The chemical problem at this site was how to cover a helical face where aromatic rings and isoleucines lie alongside the polar amides of asparagine and glutamine. Burying the former usually pays, while burying the latter without hydrogen bond partners can carry a cost. The target was a tetratricopeptide repeat protein from sulfur-oxidizing symbionts, possibly just one domain of it, and the binder was a nanobody. All structures and outcomes here were computed, and none was measured.

Target sequence: MLKKMTLDELKAELNAINSSDNHTRKIEICTQILELIPEEAKDDKFKAFNDRGSTYANLGEYQKAINDYYQSIQ

Starting nanobody: QVQLQESGGGLVQPGGSLRLSCAASGRTSSNDGMSWFRQAPGKEREFVAVAFRIRGATFYADSVQGRFTVSRDDAKNTVYLQMNSLKPEDTAVYYCAIALYLSSDESELYWGQGTQVTVSS

Backbone model:
């Protein structure tokens, strides 16, 4: 059973690995953040989608990258 | 169902500028993202920039931020890439792409044929 992290823990890890090549972990963290934040938390929503989009772009997942950038501005 | 035609590529000296254009024809959507990608010899294709119809929002790869500007003319279904302060590492085939949004989480991605940009002394 996987350990569930709090929102504060997820944000702290994302900041710590921001410059790393750990694309899989970045995607996991951003996805979990998006599941936890309330709909009205627009700054958190923007950052999580933007970071995940950039990670997908680095992986060559172009459609996913553009879709995440799109979601970041909704 | 969407045709994309890039133009404006060419040979330019380091520090120079080029402006790329890409006209879209065929199926349209009131909700799209028009983007640029590039592929240098022996490398993977990489994201450069995207311009969304909504809010005029734009996003850039870190490597081009501050040097390249993406813009669009929606009346012509055309996206532009103004490339300034060009470097040899910007040498690549540049591809236009458009994402047509069918719903909030469903889109179709279409690619152009590419235009060559060469930055060399």
């Amino acid at each position: 059973m996987l350990k569930k992290m709090t929102l504060d823990e997820l944000k702290a890890e994302l900041n710590a690995i921001n410059s790393s090549d750990n694309h899989t972990r970045k995607i996991e963290i951003c996805t979990q953040i998006l599941e936890l934040i309330p709909e009205e938390a627009k700054d958190d929503k923007f950052k999580a989608f933007n970071d995940r989009g950039s990670t997908y772009a680095n992986l060559g997942e172009y459609q996913k990258a553009i879709n995440d950038y799109y979601q970041s501005i909704q | 169902q969407v045709q994309l035609q890039e133009s404006g590529g060419g040979l330019v000296q380091p520090g120079g500028s080029l402006r790329l254009s890409c006209a879209a024809s065929g199926r349209t959507s009131s909700n799209d993202g028009m983007s640029w990608f590039r592929q240098a010899p022996g490398k993977e294709r990489e994201f450069v920039a995207v311009a969304f119809r909504i809010r005029g929002a734009t996003f850039y790869a870190d490597s081009v931020q501050g040097r390249f500007t993406v813009s669009r003319d929606d009346a012509k279904n055309t996206v532009y890439l103004q490339m300034n302060s060009l470097k040899p590492e910007d040498t690549a085939v540049y591809y236009c792409a458009i994402a047509l949004y069918l719903s909030s989480d469903e889109s179709e991605l279409y690619w152009g044929q590419g235009t060559q940009v060469t930055v060399s002394s």

Numbering runs sequentially along each chain, without an antibody scheme. Each variant was compared with the template, meaning the best design up to that point.

## Variant 1: Tyr101Phe

Predicted affinity following Tyr101Phe in CDR3 increased relative to the starting design. The tyrosine had hydrogen bonded to the target's Asn67 and the backbone of Ile66 while packing on Tyr70. Phenylalanine gave up those bonds and packed on Asn67 and Tyr70, and the binder's Ile54 gained contact with the target's Ile73. Perhaps the hydroxyl's bonds had not repaid the cost of taking it out of water. This became the template.

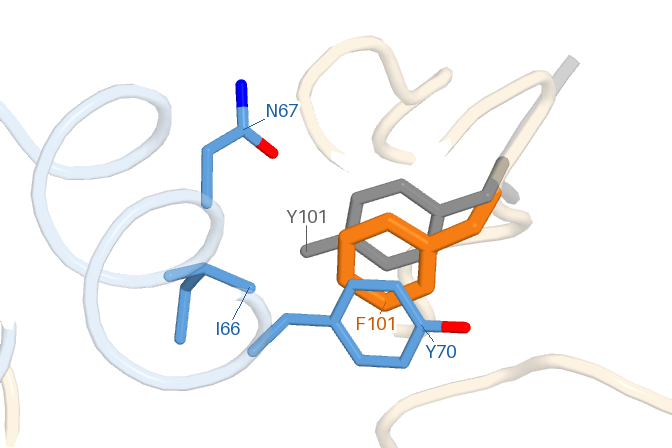
Tyr101Phe beside Ile66, Asn67 and Tyr70, with the old side chain gray, the new one orange and target residues blue. Dashes in these pictures mark polar contacts in a single prediction; some don't hold up in repeat predictions, and the text doesn't count them.

## Variant 2: Ile54Leu

The outcome of Ile54Leu in CDR2 was a predicted gain in binding. Both side chains packed on the target's Tyr70 and Ile73, so the contacts did not explain the difference, though leucine's branching may have fitted better. The mutation was carried forward.

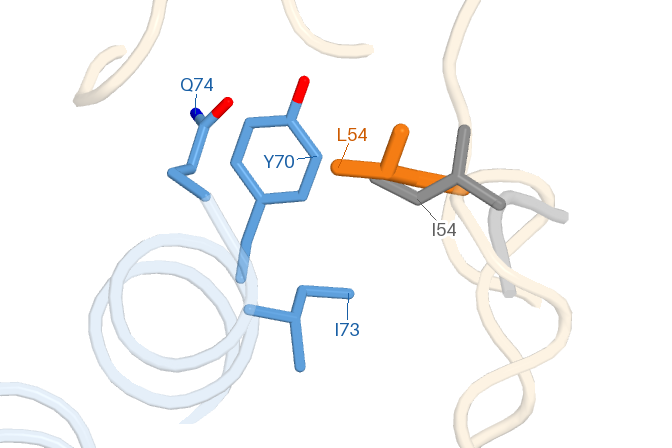
Ile54Leu with the target's Tyr70, Ile73 and Gln74.

## Variant 3: Leu54Arg and Leu109Ile

The way I read the prediction, Leu54Arg in CDR2 with Leu109Ile in CDR3 was a loss for binding. Arginine kept the target's Tyr70 and hydrogen bonded to Gln74, but lost Ile73. Position 109 went from grazing the target's Tyr62 and Gln63 to grazing only Gln63. Trading nonpolar packing for a charged group was a plausible cause, although the mutations were not separated. Neither was kept.

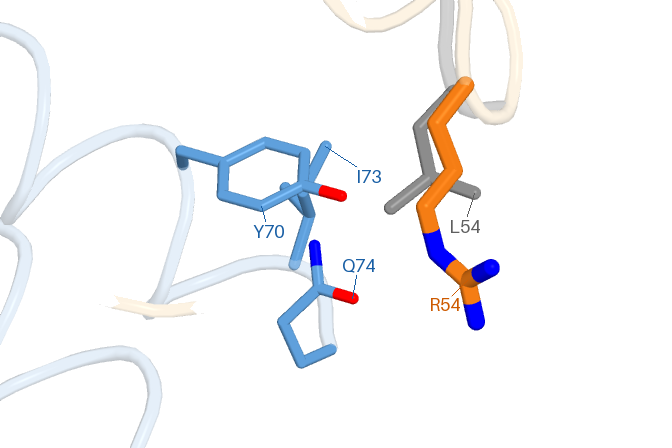
Leu54Arg with the target's Tyr70, Ile73 and Gln74.

## Variant 4: Thr28Ile

Variant Thr28Ile behaved in the model much like the template. Neither side chain at this CDR1 position made steady contact with the target, and packing shifts elsewhere brought no net benefit. The template stayed.

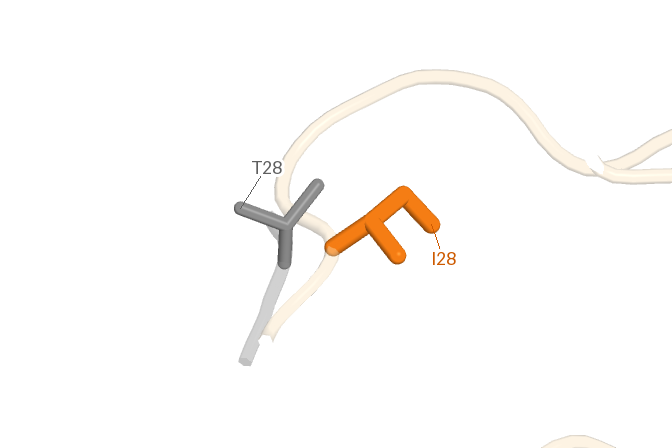
Thr28Ile, with no target residue near enough to draw.

## Variant 5: Arg55Phe

With Arg55Phe in CDR2, affinity was expected to stay put. Arginine's hydrogen bond to the backbone of the target's Ile73 gave way to ring packing on the same residue, apparently an even trade. Arginine was retained.

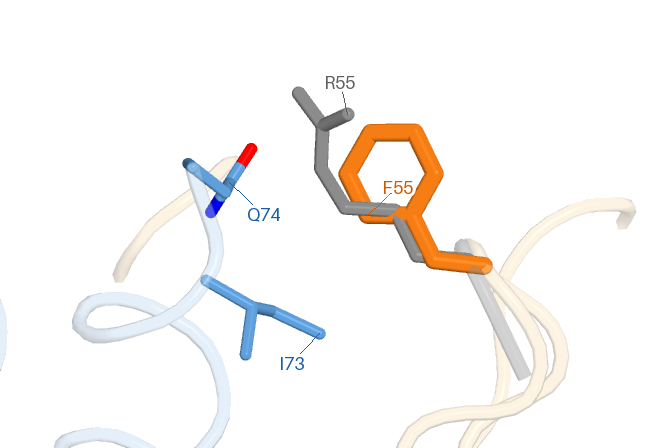
Arg55Phe with the target's Ile73 and Gln74.

## Variant 6: Ser104Gly

Computed affinity following Ser104Gly in CDR3 was maintained. Serine had only brushed the target's Tyr70, Gln71 and Gln74, and glycine made no lasting contact, so there was probably little to lose. The template was unchanged.

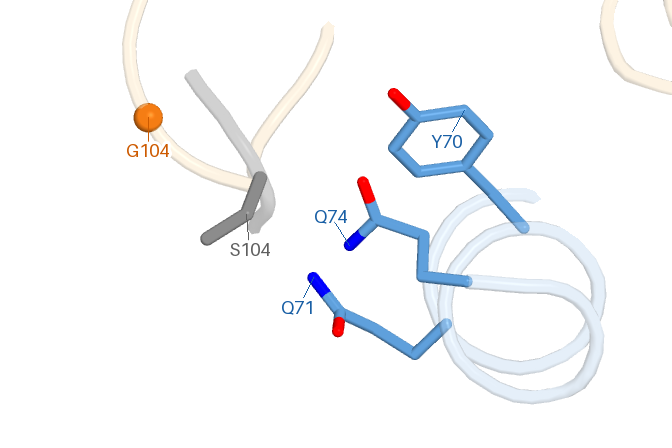
Ser104Gly with the target's Tyr70, Gln71 and Gln74.

## Variant 7: Ala99Phe and Leu109Ile

The outcome of Ala99Phe with Leu109Ile, both in CDR3, was a modelled gain in binding. Alanine had scarcely reached the target's Ile66, whereas phenylalanine packed on both Ile66 and Gln63. Ile109 merely grazed Gln63, without leucine's slight contact with Tyr62. The ring may have filled spare room, but this pairing could not assign credit. Both mutations entered the template.

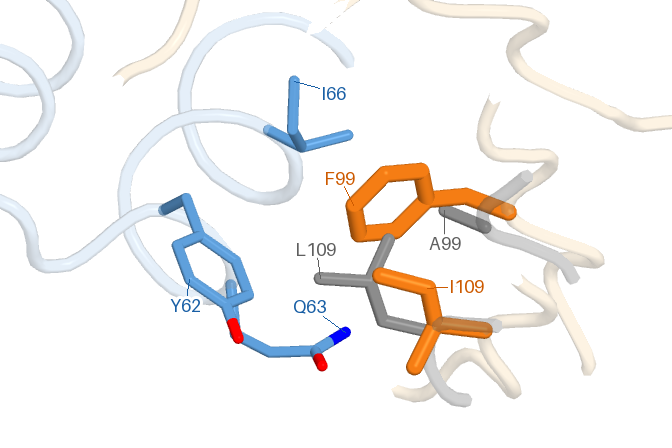
Ala99Phe and Leu109Ile with the target's Tyr62, Gln63 and Ile66.

## Variant 8: Phe59Tyr and Asp105Arg

As I saw it, Phe59Tyr in CDR2 with Asp105Arg in CDR3 was a large predicted loss. Tyrosine kept the target's Tyr69 and Ile73 and hydrogen bonded to Ser72, but lost Phe46. Arg105 lacked the aspartate's faint contacts with the target's Asn67 and Gln71. The binder's Arg55 also came near the target's Lys42, a like charge. Lost packing and repulsion could both have contributed, and the pair was dropped.

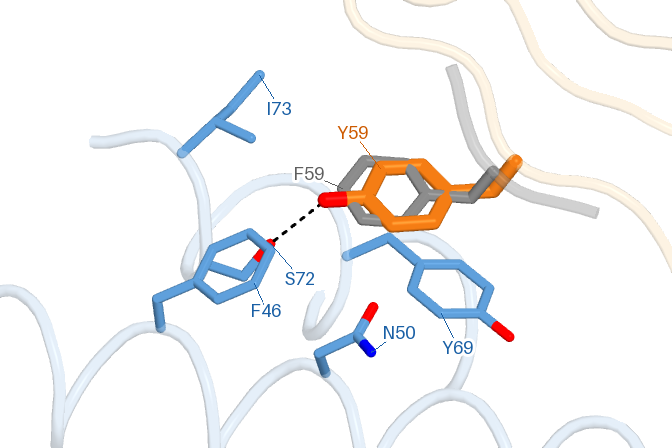
Phe59Tyr with the target's Phe46, Asn50, Tyr69, Ser72 and Ile73.

## Variant 9: Phe59Trp

Variant Phe59Trp behaved as a compromised binder in the prediction. Tryptophan preserved packing on the target's Phe46, Tyr69 and Ile73 and added a hydrogen bond to its Asn50. However, the binder's framework Phe47 lost contact with Tyr69, suggesting that the larger ring disturbed the neighboring fit. Phenylalanine stayed.

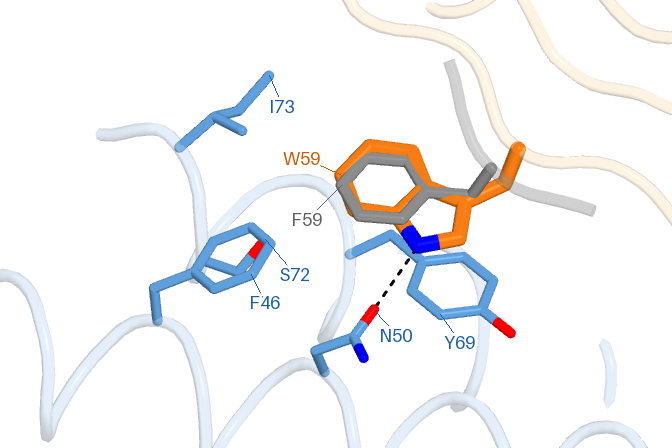
Phe59Trp with the target's Phe46, Asn50, Tyr69, Ser72 and Ile73.

## Variant 10: Ala57Trp

With Ala57Trp in the binder's CDR2, affinity was expected to fall sharply. Alanine had packed on the target's Ile73, and tryptophan reached Phe46 as well. Meanwhile the binder's Leu54 lost its packing on Tyr70 and Gln74, and Arg55 its packing on Ile73. The bulk seemed to displace the rest of the loop, and it was not kept.

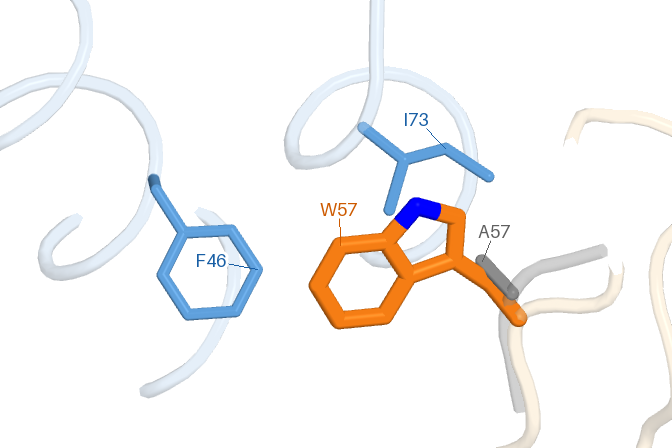
Ala57Trp with the target's Phe46 and Ile73.

## Variant 11: Phe99Asp and Ile109Gln

Predicted affinity following Phe99Asp and Ile109Gln in CDR3 decreased. Both new residues hydrogen bonded to the target's Gln63, and Asp99 still touched Ile66, but the ring's packing on Gln63 was gone. The binder's Ser107 also lost its bond to the target's Asn67. A carboxylate beside isoleucine was probably costly, though either mutation could have been responsible. The template stood.

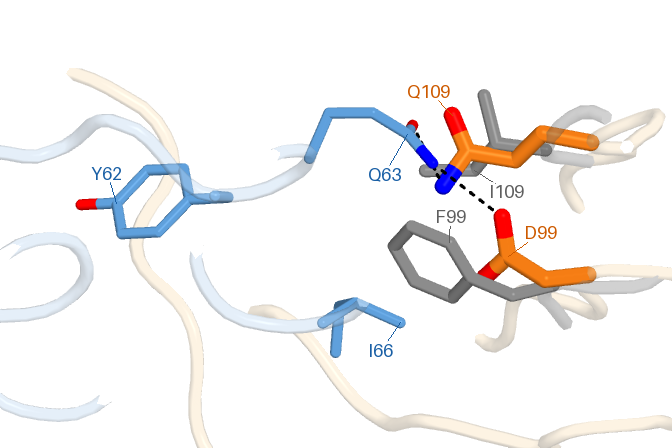
Phe99Asp and Ile109Gln with the target's Tyr62, Gln63 and Ile66.

## Variant 12: Leu102Arg

The outcome of Leu102Arg in CDR3 was no real change in computed binding. Neither residue steadily touched the target, which likely made the charge easy to tolerate. Nearby, the binder's Phe101 picked up the target's Ile66 while Phe99 lost Gln63. Leucine remained.

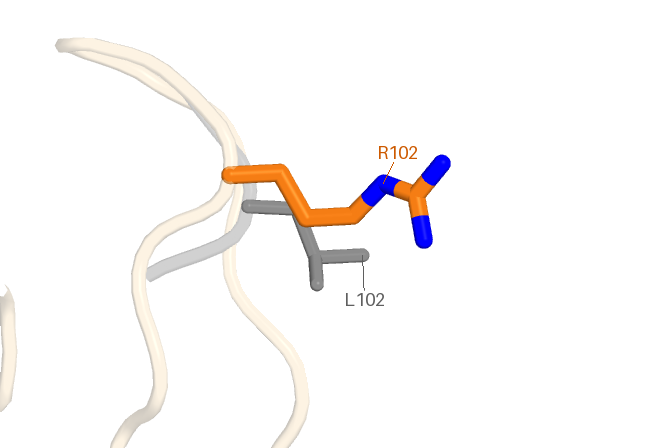
Leu102Arg, with no target residue within drawing range.

## Variant 13: Phe59Leu and Ser107Gly

By my reading, Phe59Leu in CDR2 with Ser107Gly in CDR3 was a severe loss for predicted binding. The pair removed the ring lying against the target's Phe46, Tyr69 and Ile73, along with a serine that hydrogen bonded to Gln63 and Asn67. No reliable binding pose emerged, so new contacts could not be read, nor the blame divided. Both were discarded.

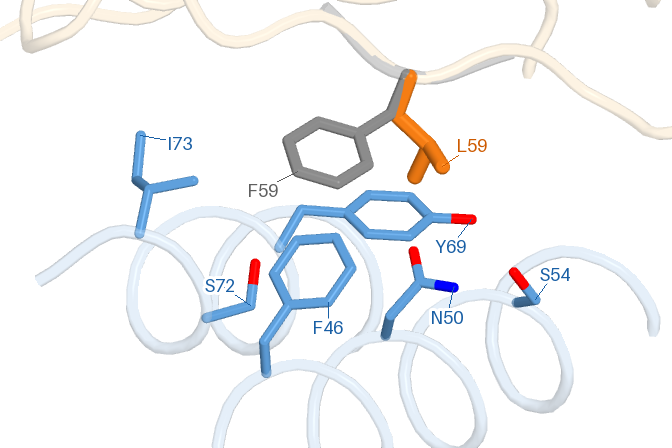
Phe59Leu, laid onto the template's pose, with target residues including Phe46, Tyr69 and Ile73.

## Variant 14: Phe52Val

Variant Phe52Val behaved as a badly compromised binder in the model. This CDR2 ring had spanned the target's Ile66, Tyr69, Tyr70 and Ile73, and with valine the complex could not be placed with confidence. Valine was presumably too short to bridge these helical turns, despite being hydrophobic. Phe52 was retained.

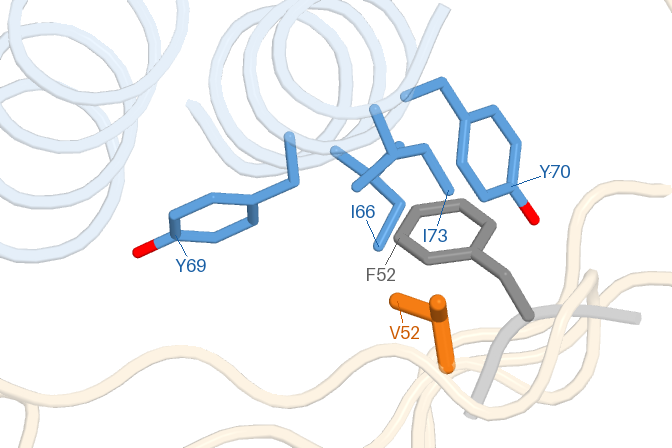
Phe52Val with the target's Ile66, Tyr69, Tyr70 and Ile73.

## Variant 15: Phe99Leu

With Phe99Leu in CDR3, affinity was expected to decrease. Leucine held the target's Ile66 but missed Gln63. The binder's Val50 lost Ile66, while its Phe37 gained that contact and Ser107 added a backbone hydrogen bond to Gln63. This single mutation suggested that the ring's reach mattered beyond hydrophobicity alone, and phenylalanine stayed.

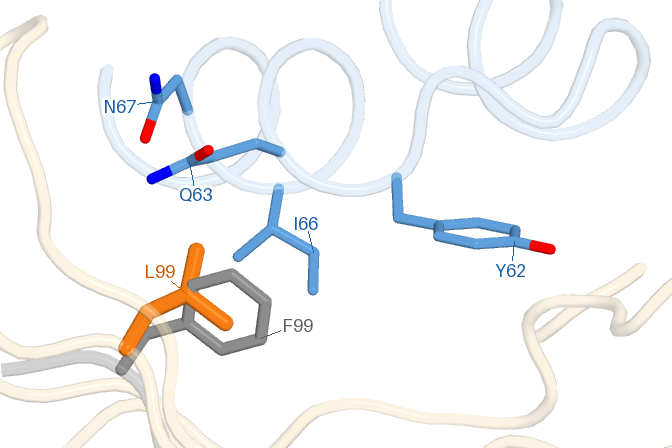
Phe99Leu with the target's Tyr62, Gln63, Ile66 and Asn67.

## Variant 16: Phe52Ile and Phe59Ile

Modelled affinity following Phe52Ile and Phe59Ile in CDR2 decreased steeply. The rings had shared the target's Tyr69 and Ile73, with Phe52 also covering Ile66 and Tyr70, and Phe59 covering Phe46. The variant yielded no trustworthy pose. Smaller, branched side chains probably could not replace that broad surface, though their separate effects were unresolved. The pair was rejected.

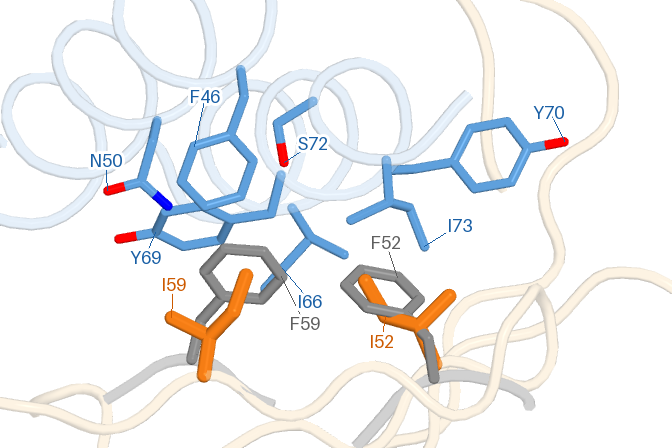
Phe52Ile and Phe59Ile with target residues including Phe46, Ile66, Tyr69, Tyr70 and Ile73.

## What the target wanted

The best design was variant 7, carrying Ile54Leu, Ala99Phe, Tyr101Phe and Leu109Ile. Its predicted binding was far better than the starting design's, with moderate confidence in the interface.

Final nanobody: QVQLQESGGGLVQPGGSLRLSCAASGRTSSNDGMSWFRQAPGKEREFVAVAFRLRGATFYADSVQGRFTVSRDDAKNTVYLQMNSLKPEDTAVYYCAIFLFLSSDESEIYWGQGTQVTVSS

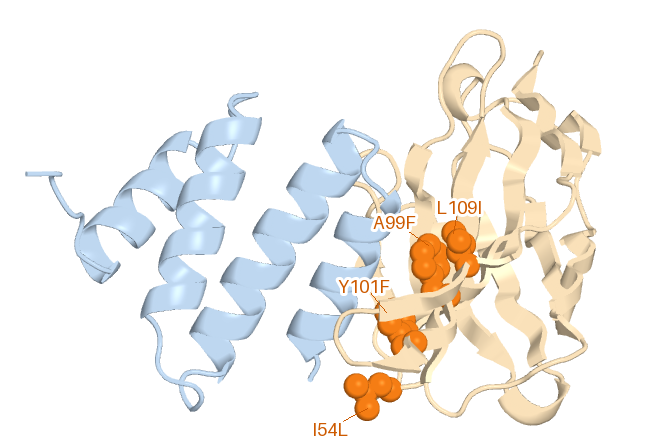
The final complex, with the target pale blue, the binder pale orange and the mutated side chains as orange spheres.

The predictions favored broad nonpolar coverage of the target's Phe46, Ile66, Tyr69, Tyr70 and Ile73. In the binder's CDR2, that meant phenylalanine at 52 and 59, leucine at 54 and a small residue at 57. In CDR3, they favored Phe99 against the target's Gln63 and Ile66, and Phe101 against Tyr70.

The binder's Ser107 supplied hydrogen bonds to Gln63 and Asn67, although it was never changed alone. Framework Phe37, Phe47 and Trp111, together with Val50 in CDR2, added packing but went untested. Binder positions 28, 55, 102 and 104 tolerated the substitutions tried.

The predictions argued against shrinking the rings at 52 and 99, putting tryptophan at 57 or 59 and, less certainly, placing charge at 54 or 99. Above all, they did not favor gaining a hydrogen bond at the expense of close nonpolar packing.